Fitting a nanobody to a DUF6998 domain

How can one binder satisfy a surface that mixes greasy side chains with charged and polar ones? Hydrophobic groups favor burial, while polar groups need new partners when they give up water. This is the problem posed by the helices and loops of a DUF6998 domain-containing protein from the Bacillus cereus group.

The target sequence is MLSEEDYDNMTVAEGLEHYSRLMKMFRKKGVIRTNMLVGDMGEYIAVEHYNATSSLPNLRLVEIGAKDIDAISDTNERYSIKASSGSATGIFKGLNPPNSNLPEGKKFEYAIVVLFNDDMKLRAIYEFDWQSFLEVKLWSNTHTAWYINISEKSKRKSKIIYER

The starting nanobody is QVQLQESGGGLVQAGGSLRLSCAASGYSIDDYALGWYRQAPGKEREFVAAIIFWDIAGYADSVKGRFTISRDNAKNTVYLQMNSLKPEDTAVYYCAALKYGERTYGYWGQGTQVTVSS

Structure prediction before any mutation:
Amino acid sequence: MLSEEDYDNMTVAEGLEHYSRLMKMFRKKGVIRTNMLVGDMGEYIAVEHYNATSSLPNLRLVEIGAKDIDAISDTNERYSIKASSGSATGIFKGLNPPNSNLPEGKKFEYAIVVLFNDDMKLRAIYEFDWQSFLEVKLWSNTHTAWYINISEKSKRKSKIIYER
Amino acid sequence: QVQLQESGGGLVQAGGSLRLSCAASGYSIDDYALGWYRQAPGKEREFVAAIIFWDIAGYADSVKGRFTISRDNAKNTVYLQMNSLKPEDTAVYYCAALKYGERTYGYWGQGTQVTVSS
């Protein structure tokens, strides 16, 4: 049994490894069906990688509850950050459905897609500008919302930030 | 007080290799993003490579495929393996540390000279 001091001294990477193993066990036993931390991990990793890389803008996460964006750059560019342990992201809220006659206002300048493997290890980070997002977005009838699926085709519309 | 000490610089022929080390003291590198920057005479300091947790690494386009950043948490040290060196890689190389959650590198080493002769 780990002590509170053990947790306090744990690195982020060590903590994510322990979390991943526990979540696998819970999923295998049927206690949970999804990994609820994937989104938070994706946001944290994207921001840390951008801030460590001087050829990328510095990002800060927006407060919880902000609609449509997850981070802002030092030059006030808006970023939506989505994560997945597969190839398909979660949904992008606040966009016009298919066949809408309303003009689609720009909701963010960039979308970042963070992919994890089944062990919750980082697999890839892709960046799509708004126009590329519009070209690659797919409609989910189940969720009545847009998402991105990472494929060879959609990857060619992205800037590759990181691949394992 | 956090301190960074670079080593491994020197003179090398074009096409050769060097490995830079940056030993950290006064903190665990587990809590920091670690980076290498370089500055050639008369030029601004430029990004070379950075590594964060899980060994997620980013590189400047000019060094991709030739340079590899890595770290050894047990030795509290970050490395830059530089292969296929070119005269344009000649610079002072600096190690830098960024605490997770912050926006700018707060700690810098004194630098180590790398000179690549043709």
């Amino acid at each position: 049994m780990l002590s509170e001091e053990d947790y306090d001294n744990m690195t982020v990477a060590e903590g994510l490894e322990h979390y991943s193993r526990l979540m696998k066990m819970f999923r295998k036993k049927g206690v949970i069906r999804t990994n609820m931390l994937v989104g938070d991990m994706g946001e944290y990793i994207a921001v840390e990688h951008y801030n460590a890389t001087s050829s990328l803008p510095n990002l800060r996460l927006v407060e919880i509850g902000a609609k449509d964006i997850d981070a802002i750059s030092d030059t006030n560019e808006r970023y939506s950050i989505k994560a997945s342990s597969g190839s398909a992201t979660g949904i992008f809220k606040g966009l016009n459905p298919p066949n809408s006659n309303l003009p689609e206002g720009k909701k963010f300048e960039y979308a970042i897609v963070v992919l994890f493997n089944d062990d919750m290890k980082l697999r890839a980070i892709y960046e799509f500008d708004w126009q590329s997002f519009l070209e690659v977005k797919l409609w989910s009838n189940t969720h009545t919302a847009w998402y991105i699926n990472i494929s060879e085709k959609s990857k060619r519309k992205s800037k590759i930030i990181y691949e394992r | 007080q956090v301190q960074l000490q670079e080593s491994g610089g020197g003179l090398v022929q074009a096409g050769g290799s060097l490995r830079l080390s940056c030993a950290a003291s006064g903190y665990s590198i587990d809590d920091y993003a670690l980076g290498w920057y370089r500055q050639a005479p008369g030029k601004e300091r430029e990004f070379v490579a950075a590594i964060i947790f899980w060994d997620i690494a980013g590189y400047a386009d000019s060094v991709k495929g030739r340079f590899t950043i890595s770290r050894d948490n047990a030795k509290n040290t970050v490395y830059l393996q530089m292969n296929s060196l070119k005269p344009e890689d000649t610079a002072v190389y600096y190690c830098a540390a960024l605490k997770y959650g912050e926006r700018t590198y707060g700690y810098w080493g004194q630098g180590t000279q790398v000179t690549v002769s043709s």

All structures and binding outcomes here are predictions, with no experimental affinity data behind them. Numbering runs sequentially along each chain, without an antibody scheme. Each round applies swaps to the template, the best design so far, and is judged against it. The starting nanobody is the first template.

Does A50E/R103Q improve recognition of the target? No, predicted recognition worsens sharply, and no reliable pose emerges. In the template, A50 in CDR2 rests against target A52, while R103 in CDR3 forms a salt bridge with target D74, despite lying near the positive R60. Glutamine cannot keep that bridge, and glutamate may crowd a small nonpolar contact, but the two effects cannot be separated.

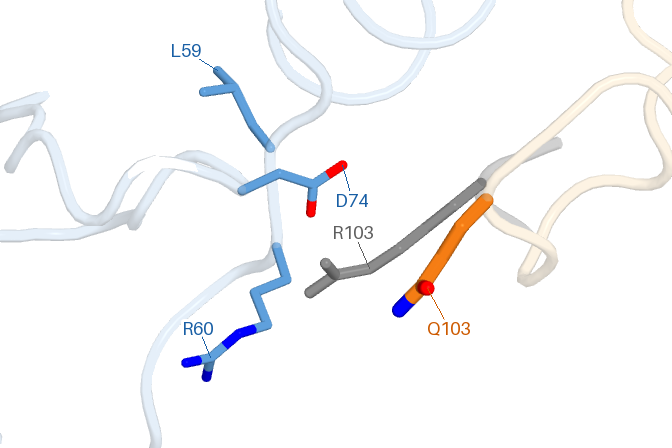
R103Q is overlaid on the earlier pose near target L59, R60 and D74, with the old side chain gray, the new one orange and target residues blue. Dashes in these pictures mark polar contacts in a single prediction; the discussion ignores those that don't recur across predictions.

Does A57T/L98K give the target a stronger partner? Yes, a far stronger one is predicted. In CDR3, L98 lies against target N51, whereas K98 keeps that contact, adds target A52 and forms a salt bridge with target E48. Position 57 in CDR2 only grazes target H49 and Y162 either way. Charge pairing is a plausible explanation, though the lysine is not tested alone. This design becomes the template.

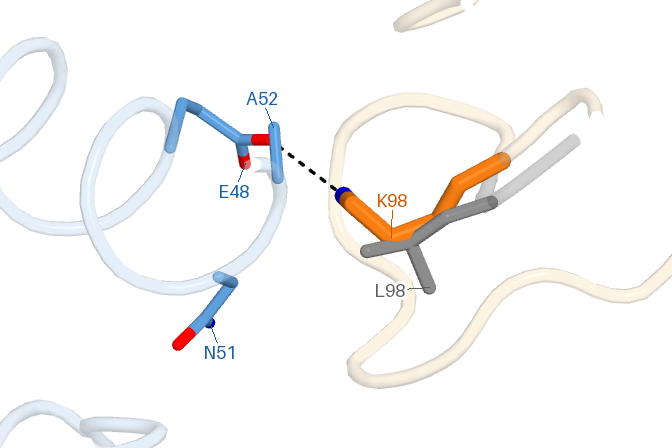
L98K is shown with target E48, N51 and A52.

Which direction does binding move with R103T/G106D? Nowhere; the prediction stays about flat. Threonine gives up arginine's bridge to target D74 and its hydrogen bonds to target N58 and L59, and simply rests against N58. Position 106 in CDR3 has no lasting contact before or after. The D74 bridge therefore looks dispensable. The template stays.

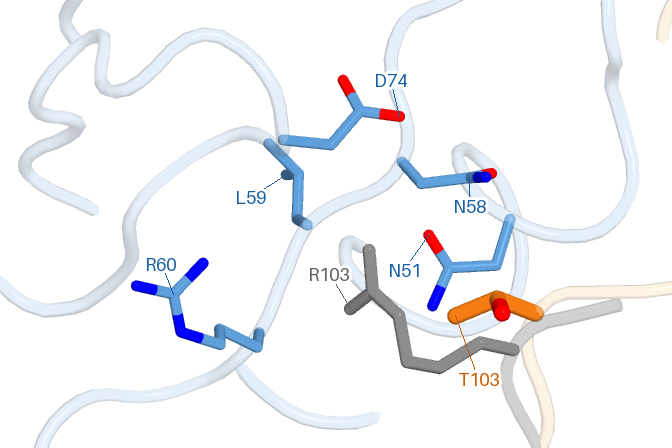
R103T is shown with target N51, N58, L59, R60 and D74.

Is recognition improved by A33Y/R103Y? No, it is predicted to be much worse, with no dependable pose. A33 in CDR1 just brushes target A52, so a ring there may not fit. Tyrosine at 103 also removes the D74 bridge, but since threonine does so harmlessly, added bulk is the likelier problem. Neither swap is kept.

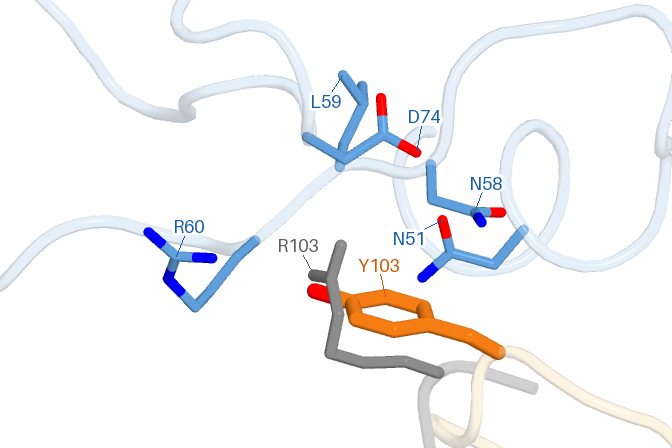
R103Y is shown with target N51, N58, L59, R60 and D74.

Would D30E/I56G/T57G/G101S make a stronger partner? No, a much weaker one is predicted, and its placement is uncertain. I56 in CDR2 normally nestles against target H49, L122 and Y162. Glycine removes that side chain, and glycines at 56 and 57 may loosen the loop. The other swaps alter D30 in CDR1, beside target T11, and G101 in CDR3, whose backbone hydrogen-bonds to target E48, so the cause stays open.

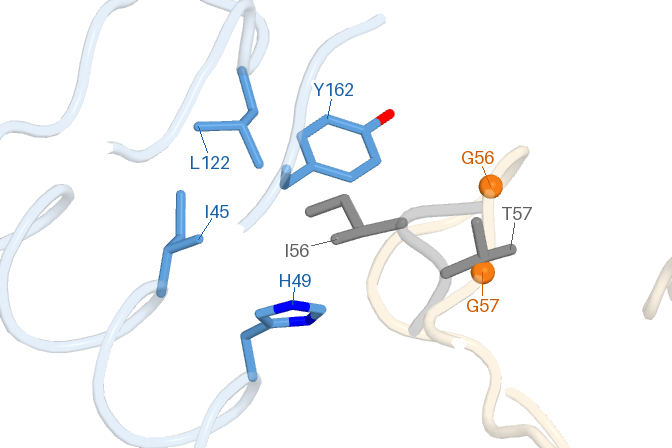
I56G and T57G are overlaid on the earlier pose near target I45, H49, L122 and Y162.

Which way does binding go with D31N/K98L/R103T/G106D? Predicted binding stays roughly level. L98 touches target A52 but loses the E48 bridge, T103 again leans on target N58, and D106 stays clear. Position 31 in CDR1 still skims target T11, while D30 loses its contact there. The contacts do not explain why this costs so little, which cautions against crediting lysine alone for the earlier gain. The template is unchanged.

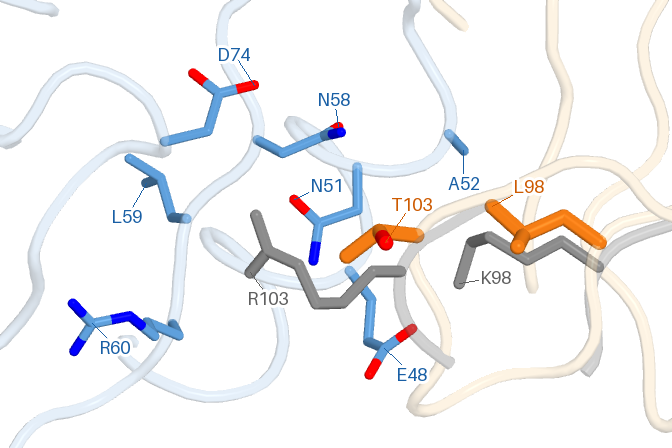
R103T and K98L are shown with target E48, N51, A52, N58, L59, R60 and D74.

Does D31N/T57A/G101N/R103S confer improved recognition? Yes, predicted recognition improves. N101 keeps the backbone hydrogen bond to target E48 and adds a hydrogen bond to target Y44, whose hydroxyl suits an amide partner. S103 gives up the D74 bridge and only grazes target N51 and N58. Positions 31 and 57 remain marginal, and D30 no longer sits snugly against target T11. The new bond may explain the gain, but it is not isolated. All four swaps enter the template.

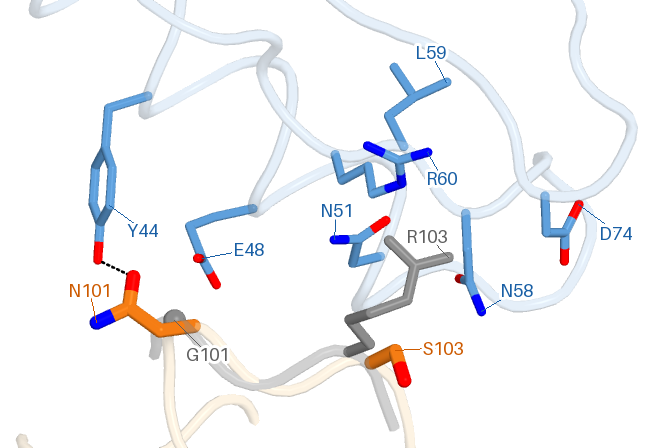
R103S and G101N are shown with target Y44, E48, N51, N58, L59, R60 and D74.

Does the target gain a stronger partner from F53Y/W54Q? No, the computed partner is far weaker. In CDR2, W54 lies against target L16, M41, I45 and K121 and hydrogen-bonds to target E17. Of these, Q54 keeps only K121, instead making backbone-mediated hydrogen bonds with target M120, L122 and R164. Y53 keeps most of phenylalanine's neighbors but trades target E48 for V12. The new polar bonds apparently cannot replace a large ring buried against nonpolar side chains, though tyrosine may also contribute.

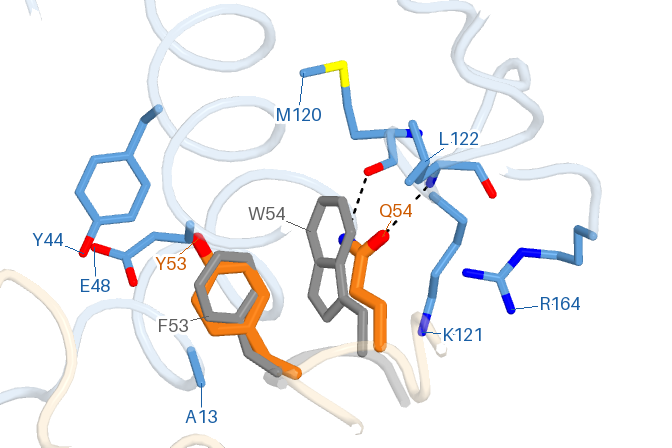
W54Q and F53Y are shown with target A13, Y44, E48, M120, K121, L122 and R164.

Where does F53P/G58L/Y100K/S103G take binding? Steeply downward in the prediction, with no settled pose. F53 spans target A13, L16, Y44, I45 and E48, a surface proline is too small to cover. Lysine removes the ring of Y100 in CDR3 from target E48, and any charge attraction fails to rescue the combination. G58 in CDR2 and S103 have little contact to lose, but swaps to or from glycine may disturb loop shape.

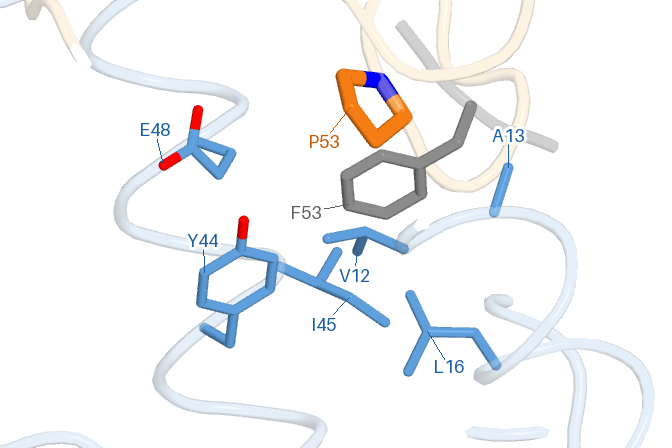
F53P is overlaid on the earlier pose near target V12, A13, L16, Y44, I45 and E48.

Does E102K/Y105N improve recognition? No, modelled recognition falls greatly, and the pose is unresolved. In CDR3, Y105 both rests on target A52 and hydrogen-bonds to its backbone, a double role that asparagine is probably too short to fill. E102 merely brushes target N51, although reversing its charge could matter too.

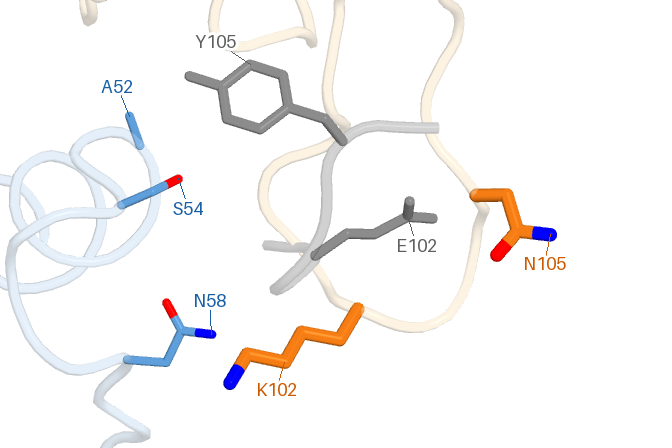
Y105N and E102K are overlaid on the earlier pose near target A52, S54 and N58.

Is F53Y/Y59F/Y100F/Y105P a stronger partner than the template? No, it is predicted to be far weaker and has no trustworthy pose. Three swaps only add or remove a hydroxyl: at 53 on the helical patch, at 59 near target S55, and at 100 against target E48. Proline at 105 is more drastic, removing the group that bonds to target A52 and constraining the backbone. It is a natural suspect, without being singled out.

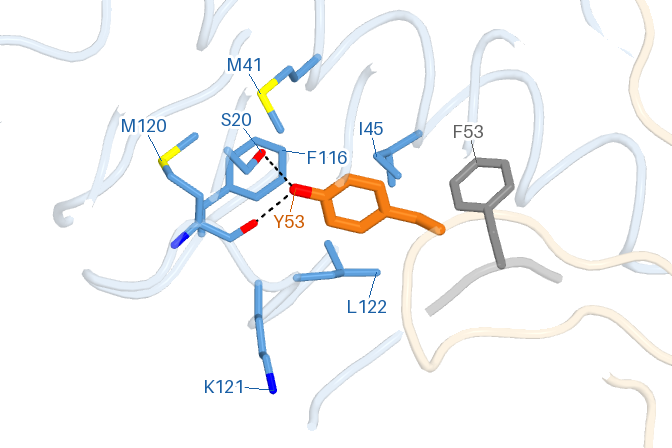
F53Y is shown with target S20, M41, I45, F116, M120, K121 and L122.

Which direction does binding move with S103G/Y105R? Far downward by prediction, and the binder cannot be placed reliably. Arginine can donate hydrogen bonds, but it may not reproduce the rigid fit of Y105 against target A52. Glycine at 103 sacrifices little contact yet could make CDR3 floppier.

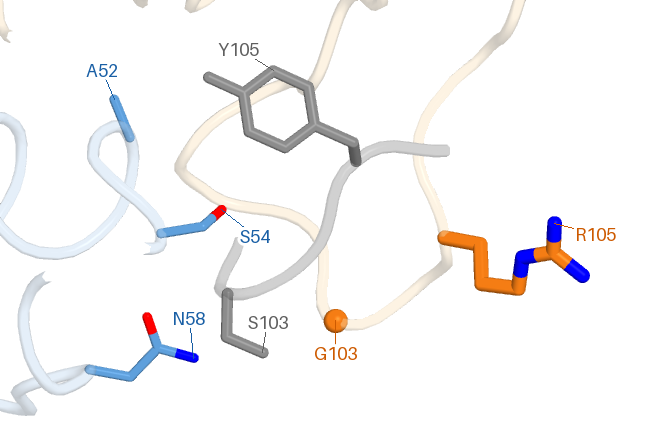
Y105R and S103G are overlaid on the earlier pose near target A52, S54 and N58.

Does recognition benefit from A33L/A57L/Y100Q/N101Y? No, it is expected to worsen greatly, and no clear pose appears. Leucines replace two alanines at the interface edge, near target A52 and H49. Y100 loses its ring against target E48, and the amide of N101, partner to target Y44, gives way to a much larger group. Crowding and lost contacts are both plausible.

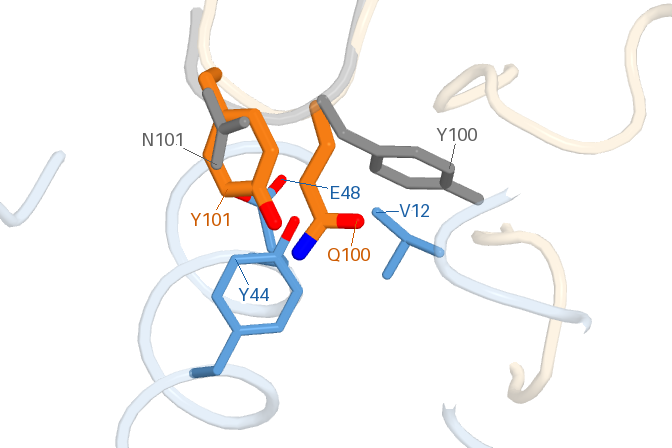
N101Y and Y100Q are overlaid on the earlier pose near target V12, Y44 and E48.

Would D30I/A33F/I52H/E102H give the target a stronger partner? No, a much weaker one is computed, without a credible pose. D30 hydrogen-bonds to target T11 in this template, which an isoleucine side chain cannot do. Histidine puts a polar ring where I52 in CDR2 fits against target E48 and H49. Position 33 again grows, and 102 loses its negative charge near target N51. No single cause stands out.

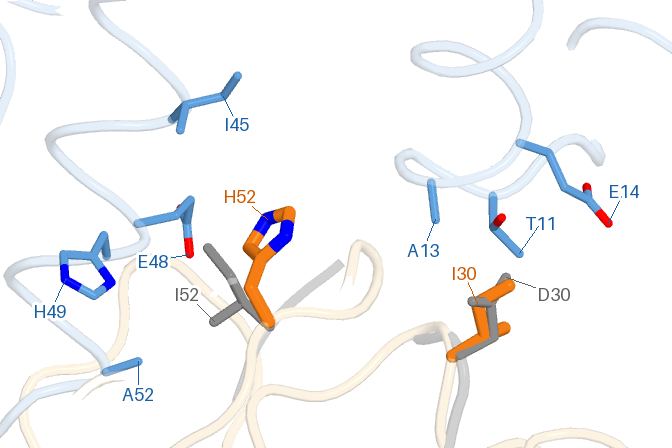
I52H and D30I are overlaid on the earlier pose near target T11, A13, E14, I45, E48, H49 and A52.

How does binding shift with D30F/F53I? Sharply downward, the prediction says. F30 lies against target A13 and E14, removing a nearby pair of like charges, and binder N31 takes over the hydrogen bond to target T11. However, I53 reaches only target A13 and L16, losing Y44, I45 and E48, while binder W54 loses target K121. Reduced coverage of the helices probably outweighs the new contacts.

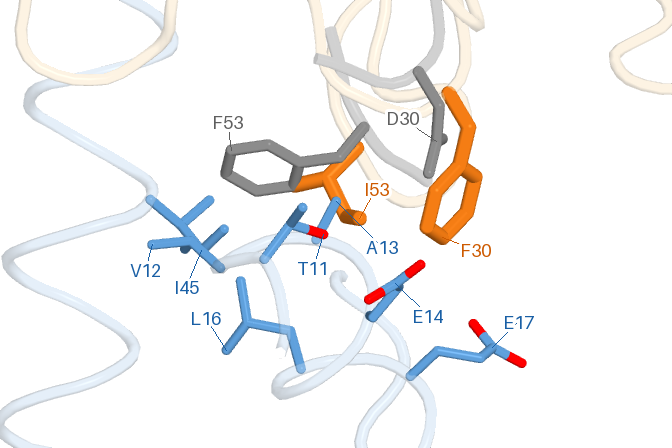
F53I and D30F are shown with target T11, V12, A13, E14, L16, E17 and I45.

Does A57S/G58S/K98A/S103G confer better recognition? No, predicted recognition is far poorer, with the pose in doubt. Alanine cannot supply the bridge from K98 to target E48 and offers less surface to target N51 and A52. Since leucine is tolerated at 98 in an earlier combination, lost bulk may matter as well as charge. The other swaps affect only light contacts but could reshape both loops.

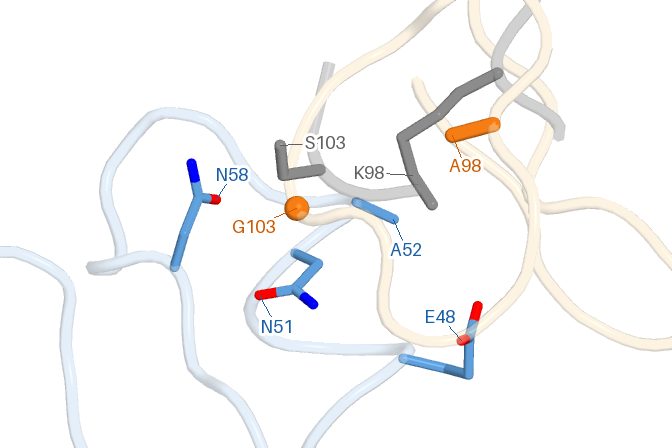
K98A and S103G are overlaid on the earlier pose near target E48, N51, A52 and N58.

Does A33W/Y59N make a stronger partner? No, a far weaker one is predicted, with no convincing pose. Both original residues make only glancing contact, A33 with target A52 and Y59 in CDR2 with target S55. Every enlargement of position 33 accompanies a large loss, suggesting limited room, though other swaps are always present.

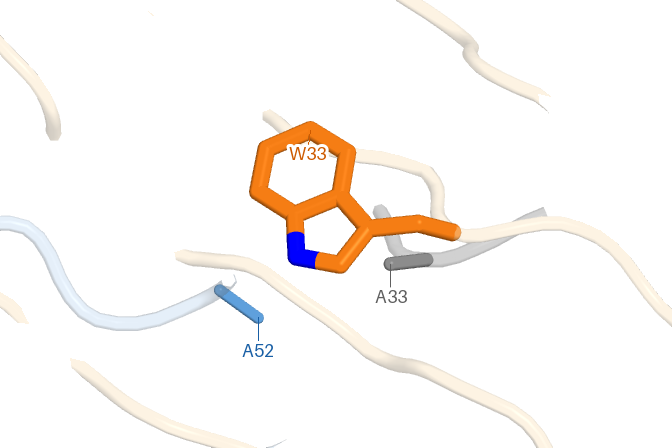
A33W is shown with target A52.

The best design overall is the template from round seven, which differs from the start by D31N/L98K/G101N/R103S. It is predicted to bind far better than the start, and its interface is modelled with confidence.

Its sequence is QVQLQESGGGLVQAGGSLRLSCAASGYSIDNYALGWYRQAPGKEREFVAAIIFWDIAGYADSVKGRFTISRDNAKNTVYLQMNSLKPEDTAVYYCAAKKYNESTYGYWGQGTQVTVSS

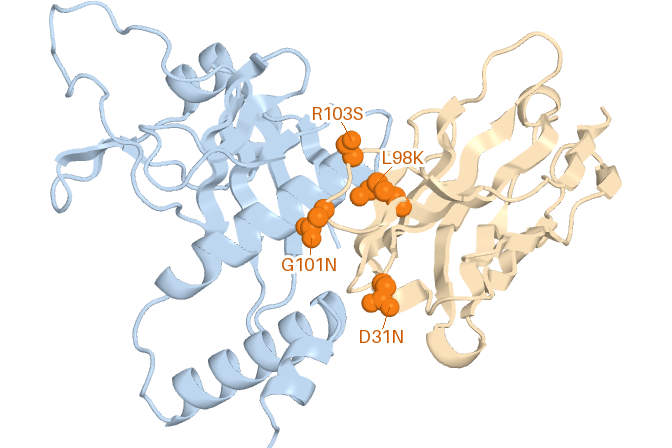
The whole complex shows the target in pale blue, the binder in pale orange and the side chains that differ from the start as orange spheres.

What, then, does this target want? The predictions favor phenylalanine at binder position 53 and tryptophan at 54 to cover the patch around target L16, M41 and I45, flanked by isoleucines at 52 and 56. Around target E48 and Y44, they favor lysine at 98, tyrosine at 100 and asparagine at 101, although the lysine's salt bridge does not appear essential. Target A52 suits a small A50 and a Y105 that reaches its backbone, while framework residues Y37 and F47 of the binder hold the target loop at T53 and S54. Serine or threonine suffices at binder position 103.

The predictions disfavor enlarging binder position 33, shrinking the hydrophobic residues of CDR2, replacing Y105 and placing glycine at 103. Each warning comes from combined swaps, so it describes a pattern and leaves the cost of any single swap uncertain.